The target was a VOC family protein from Ignavibacteria, or possibly one domain of it: MKNIKLLTSDSFEEVVAWYSKELGEFDVDHQEKGSQALWSKETDDGIFQAATITTIFAPAGKVAIILVKGKTGR

The starting binder was a nanobody of 116 residues: EVQLVESGGGLVQAGGSLRLFCAASGFTSGDYYDAWLRQAPGKRREWVALINYEGDTLYADSVKDRFTISRDNAKNTVSLQMNSLKPEDTAIYFCARFGAGVPILWGQGTQVTVSS

The site lay mostly on the target's β-strands and the loops adjoining them, a surface that mixed polar, charged and hydrophobic side chains. Every structure and every effect on binding described here was computed, and none was measured. Residues are numbered sequentially along each chain, without an antibody numbering scheme, and belong to the binder unless marked as the target's.

Each mutant was built on the best design so far, the current lead, and compared with it. The starting nanobody had no reliably placed position on the target, so none of its residues began with known contacts.

The first mutant, D56F+I104S, traded an acid in CDR2 for an aromatic ring and a hydrophobic CDR3 side chain for a small polar one. Predicted engagement of the target waned. This mutant could not be placed reliably either, leaving no contacts to explain the drop.

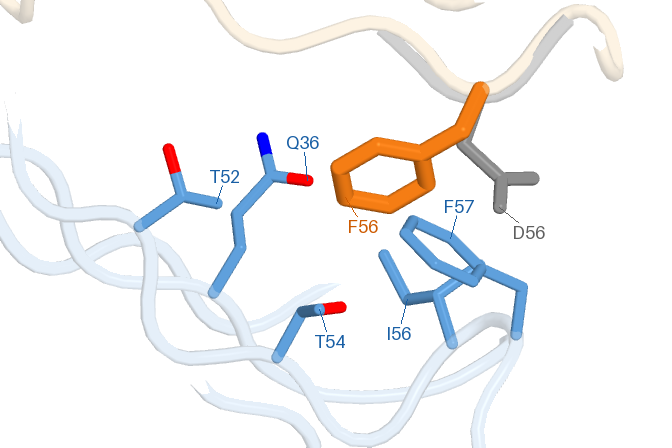
D56F near target Q36, T52, T54, I56 and F57, with the old binder laid onto the new pose; in close-ups the old side chain is gray, the new one orange and the target's residues blue. Each close-up shows one of several predicted models, with close polar atoms joined by dashes; a bond that most other predictions lack is treated as absent in the text.

Y33W+G99N enlarged a CDR1 ring, removing its hydroxyl, and gave a CDR3 glycine an amide side chain. The interface was predicted to bind worse. The pose stayed uncertain, and neither replacement could be singled out.

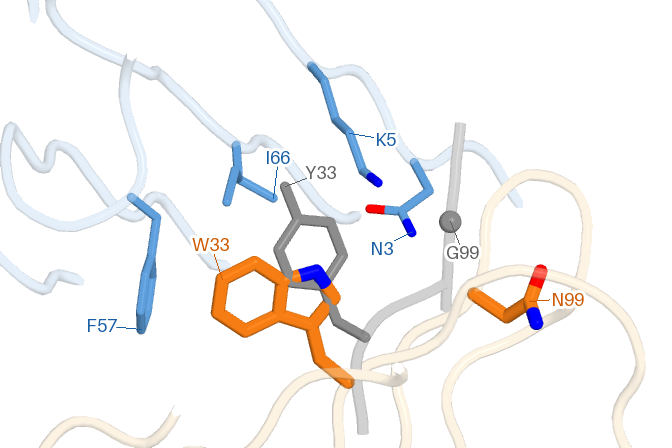
Y33W+G99N with target N3, K5, F57 and I66.

L58D put a negative charge in place of a CDR2 leucine. Were the binder to take it on, the expected result would be a loss of binding. No dependable pose emerged, but the lone replacement suggested that this position preferred a hydrocarbon to a carboxylate.

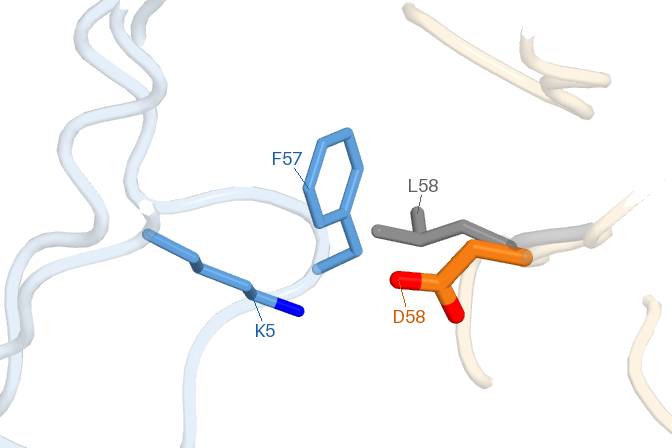
L58D near target K5 and F57, with the old binder laid onto the new pose.

G99R gave the flexible CDR3 glycine a long, positively charged side chain. Modelled engagement weakened. With the binder still unplaced, the effects of bulk, charge and lost flexibility could not be separated.

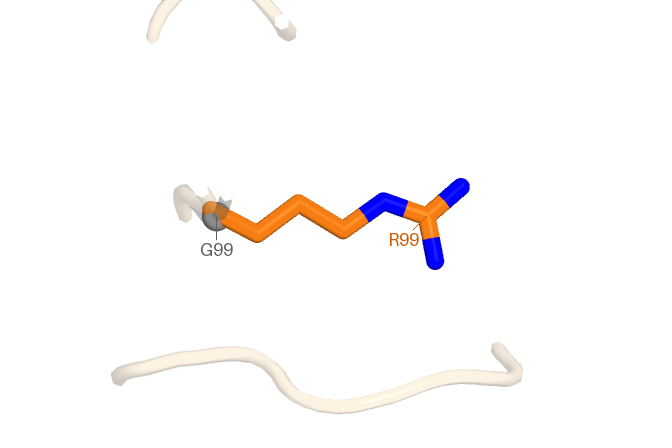
G99R, with the old binder laid onto the new pose and no target residue close enough to draw.

F98Y+G99F added a hydroxyl to one CDR3 ring and installed a second ring beside it. This mutant was computed to bind worse, and its pose was unresolved. Amide, basic and aromatic side chains at 99 had now all accompanied losses, hinting at limited room.

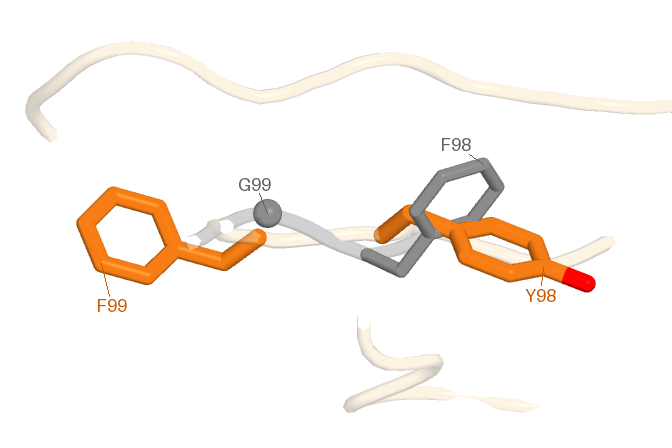
F98Y+G99F, with the old binder laid onto the new pose and no target residue close enough to draw.

Y33S+N52S shrank a CDR1 tyrosine and a CDR2 asparagine to serines. The predicted result was a loss of binding. Both positions offered less surface for packing, although no trustworthy pose tied the loss to that.

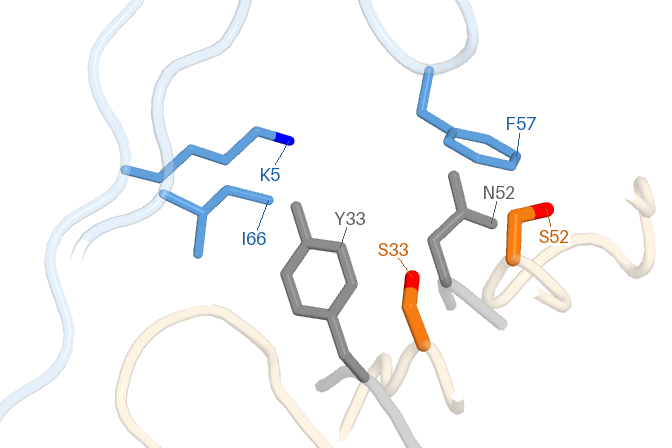
Y33S+N52S with target K5, F57 and I66.

Y53L+D56F made CDR2 more hydrophobic by removing a hydroxyl and a charge. Engagement was predicted to fall off, and the binder again had no settled position to show why. The starting sequence remained the current lead.

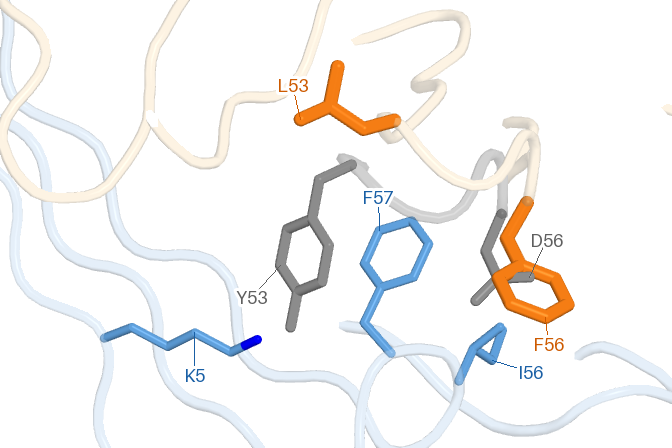
Y53L+D56F near target K5, I56 and F57, with the old binder laid onto the new pose.

L50M exchanged a branched CDR2 side chain for a longer, more flexible one. The interface was predicted to bind better, and the binder now adopted a credible pose, with M50 resting against target F57. Methionine's sulfur and pliable chain suit aromatic rings, and probably fitted this one better than leucine did. L50M was carried forward.

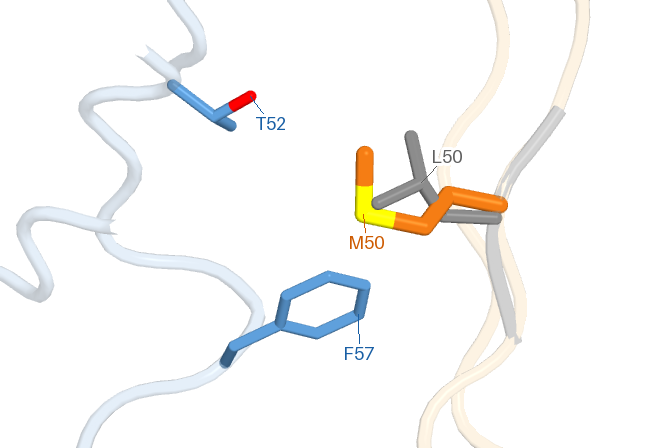
L50M with target T52 and F57.

A100I+V102E changed CDR3, where A100 only grazed target N3 and V102 made a backbone hydrogen bond to it. The expected result was an improvement in binding. I100 packed against target N3 and K5, while E102 kept the existing bond and added one between its own backbone and that of target N3. Target K5 gained a salt bridge from D31 and a hydrogen bond from Y33, and F98 reached target N3, though D61 left target D29 and I104 left target F48.

The pair seemed to seat CDR3 more firmly along the target's N-terminal segment, with the glutamate's charge playing no evident direct part. Both replacements entered the current lead.

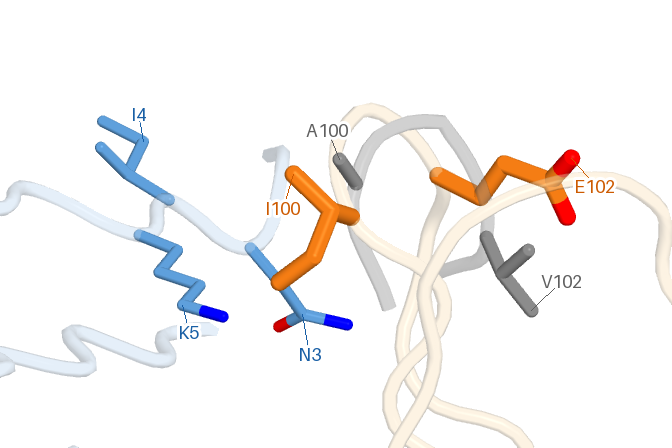
A100I+V102E with target N3, I4 and K5.

D56Y+P103G altered an aspartate lying against target F57 and a proline that brushed target M1 and N3. Predicted engagement persisted essentially unchanged. Y56 still lay against target F57, and G103 made a backbone hydrogen bond to target N3, but F98 lost its contact there. Gains and losses may have cancelled, and the pair was not kept.

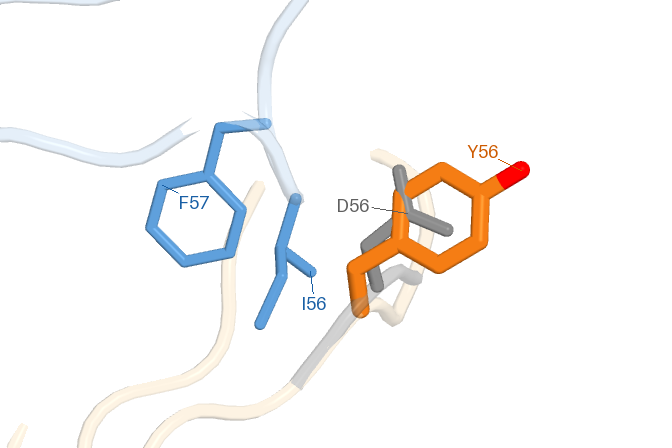
D56Y with target I56 and F57.

Y33R+L58I involved two well-connected residues. Y33 hydrogen-bonded to target K5 and packed on target K5, F57 and I66, while L58 lay against target Q36, L38, T54 and F57. The mutant was predicted to bind far worse, and it could no longer be placed with confidence. Arginine would bring a positive charge up to a lysine, and isoleucine branches closer to the backbone than leucine; either could have spoiled the fit.

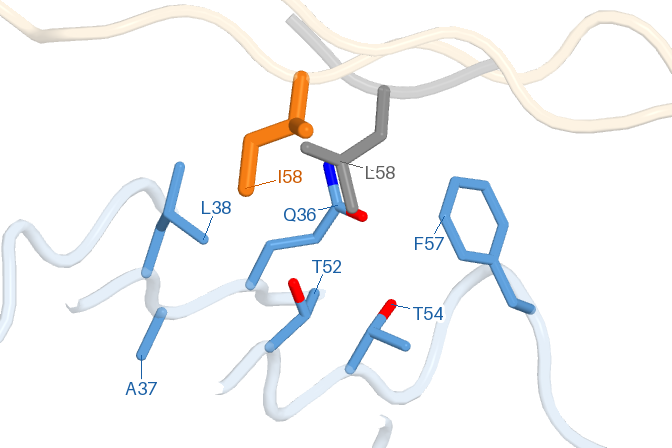
L58I with target Q36, A37, L38, T52, T54 and F57.

Y33F+F98Y removed the hydroxyl from the ring that bonded to target K5 and added one to the ring that packed on target N3 and V68. The computed result was a large loss of binding, with no reliable pose left. Phenylalanine could not supply that hydrogen bond, and a new hydroxyl near target V68 may have lacked a partner.

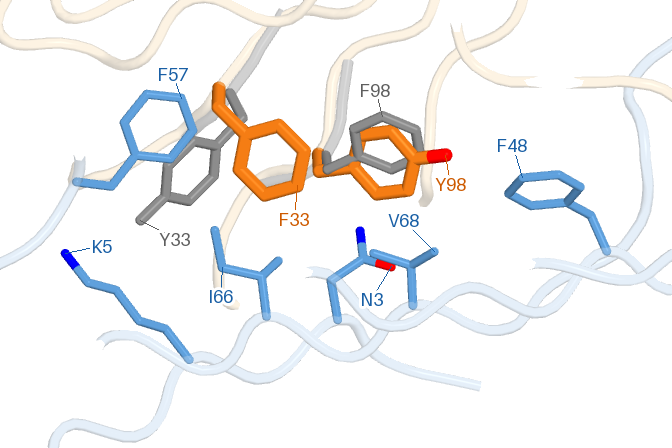
Y33F+F98Y with target N3, K5, F48, F57, I66 and V68, the mutant laid onto the earlier design's pose.

L58V+G101S shortened the leucine spanning target Q36, L38, T54 and F57, and replaced a glycine whose backbone bonded to that of target N3. Modelled engagement waned. V58 touched target Q36, I56 and F57 but missed target L38 and T54, and S101 held no lasting contact. The D31 and Y33 bonds to target K5 disappeared, as did F98's contact with target N3. New contacts from K64, F98 and I104 to target D29, I66 and F48, respectively, apparently did not make up for the loosened N-terminal grip.

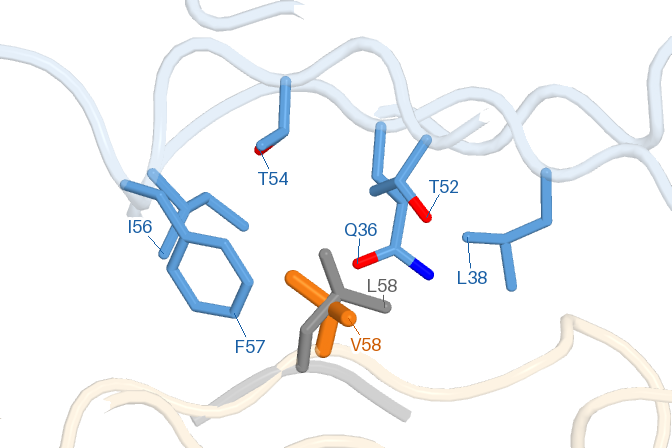
L58V with target Q36, L38, T52, T54, I56 and F57.

T57W+G99A replaced a CDR2 threonine that made two hydrogen bonds to target K33, one through the backbone, and a glycine with a backbone bond to target N3. The interface was predicted to bind far better. Both backbone bonds survived, and W57 packed on target K33 in place of the other bond. Framework W47 gained a hydrogen bond to the backbone of target W39, and P103 gained a backbone bond to target N3, while F98 left target N3 and I104 left target G70.

An indole offers a broad face to a lysine's long side chain, and alanine may have steadied CDR3 without the bulk of the earlier replacements at 99. The credit could not be divided, and both joined the current lead.

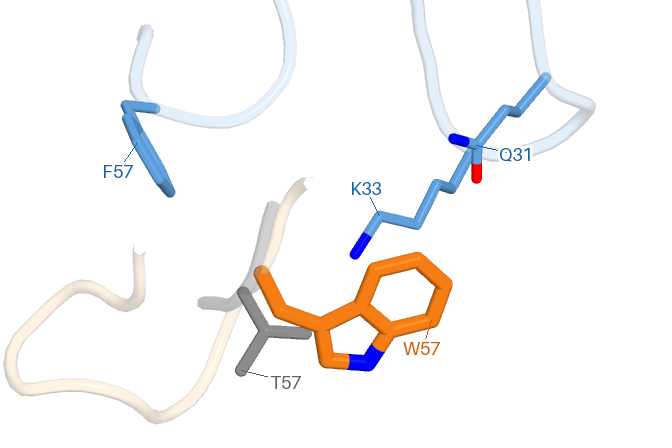
T57W with target Q31, K33 and F57.

I104Y put a large ring where isoleucine packed on target V68 and K69. The expected result was a severe loss of binding, and the pose became uncertain. With nothing else changed, the tyrosine was responsible, probably because it did not fit a space suited to a compact aliphatic group.

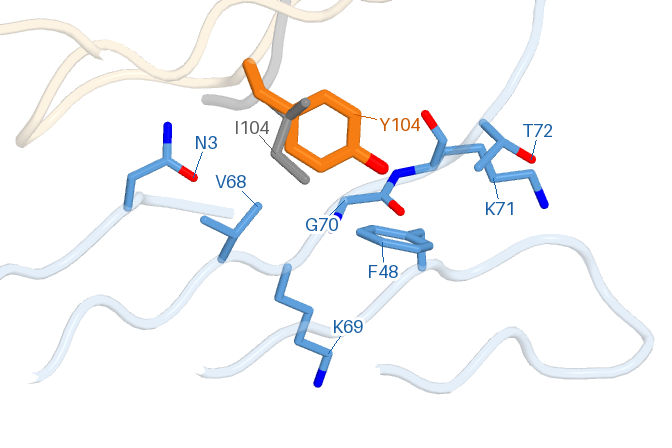
I104Y with target N3, F48, V68, K69, G70, K71 and T72.

D56E+W57T lengthened the acid beside target F57 and returned the tryptophan lying on target K33 to threonine. Predicted engagement fell sharply. E56 still touched target F57, and T57 recovered its hydrogen bond to target K33. However, W47 lost its bond to target W39, Y33 stopped packing on target K5, and M50 left target I66. This suggested that the tryptophan helped position the wider interface, although D56E could have contributed to the loss.

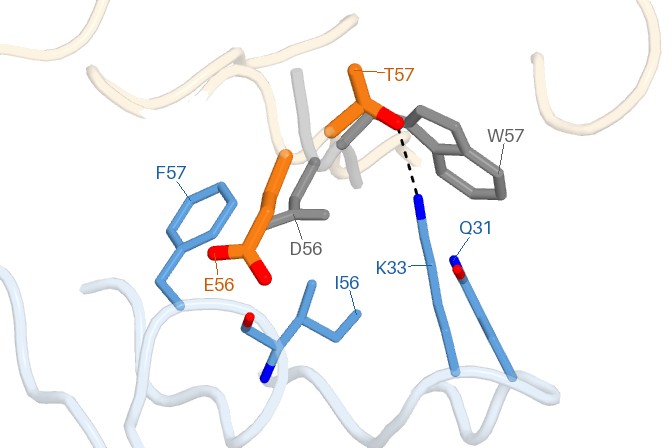
D56E+W57T with target Q31, K33, I56 and F57.

Y33F+G101N took the hydroxyl from the tyrosine serving target K5, F57 and I66, and added an amide to the glycine paired with target N3. The mutant was computed to bind much worse. N101 preserved the backbone pairing, but F33 retained only target I66. W47 lost its bond to target W39, P103 its bond to target N3, and M50 its contact with target I66, while W47 picked up target F48 and F98 regained target N3. The missing hydroxyl was a plausible cause, though it was never removed on its own.

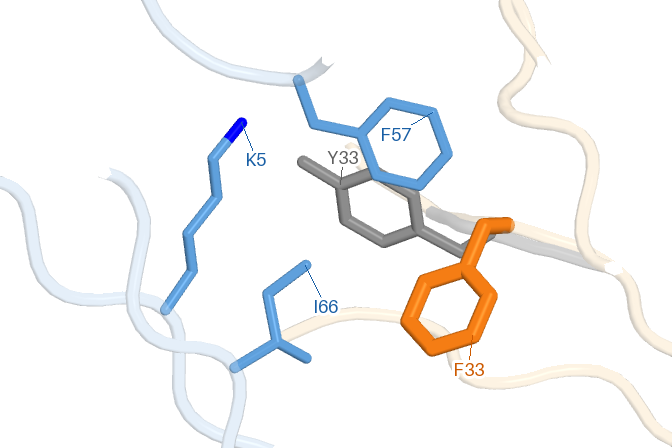
Y33F with target K5, F57 and I66.

N52F+G101Q enlarged an asparagine that packed on target F57 and the same backbone-paired glycine. The predicted result was a large loss of binding, and no dependable pose remained. Crowding at either position was possible, but there were no contacts to distinguish them.

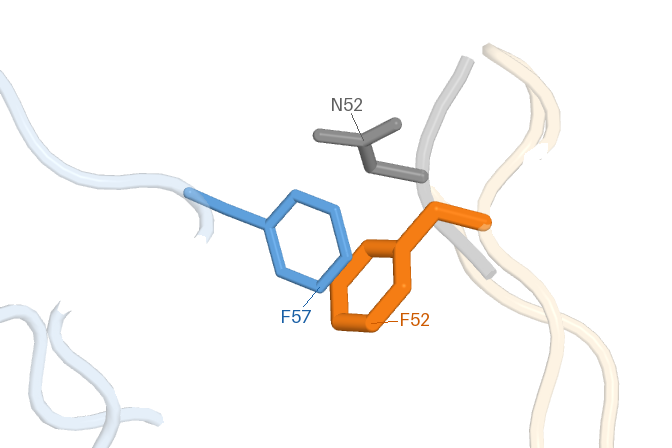
N52F with target F57.

The best design overall therefore carried L50M+T57W+G99A+A100I+V102E. It had a confidently modelled interface and was predicted to bind far better than the start.

Its sequence was: EVQLVESGGGLVQAGGSLRLFCAASGFTSGDYYDAWLRQAPGKRREWVAMINYEGDWLYADSVKDRFTISRDNAKNTVSLQMNSLKPEDTAIYFCARFAIGEPILWGQGTQVTVSS

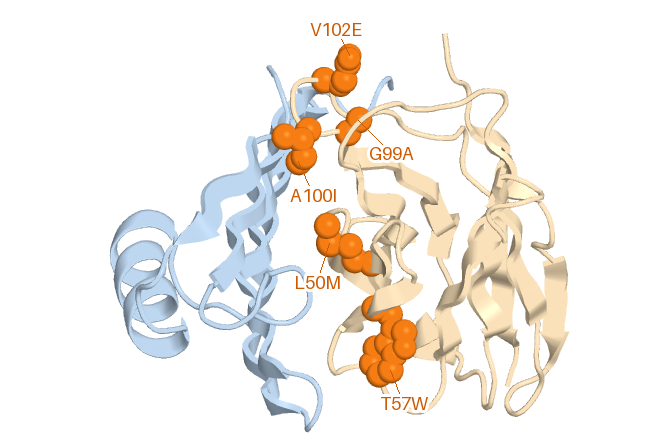
The whole final complex, with the target pale blue, the binder pale orange and the side chains that differ from the start as orange spheres.

Taken together, the predictions favored a CDR3 that held target N3 through backbone hydrogen bonds from positions 99 and 101 to 103, with alanine at 99, isoleucine at 100, glycine at 101 and glutamate at 102. Beside it, target K5 was served by an acid at 31 and a tyrosine at 33. Around target F57, the preferred arrangement was a flexible methionine at 50 and a leucine at 58, the latter also reaching target Q36 and L38. Tryptophan at 57 covered target K33, and F98 and I104 supplied hydrophobic packing on target V68. The unchanged framework added L37, R45 and W106 against target F48, W47 against target L38 and A50, and a salt bridge from K64 to target D29.

The predictions argued against tyrosine at 104, aspartate at 58 and arginine at 99, each tested alone. Less directly, because the evidence came from paired replacements, they disfavored giving up Y33 or W57, putting a β-branched residue at 58, or adding a side chain at 101.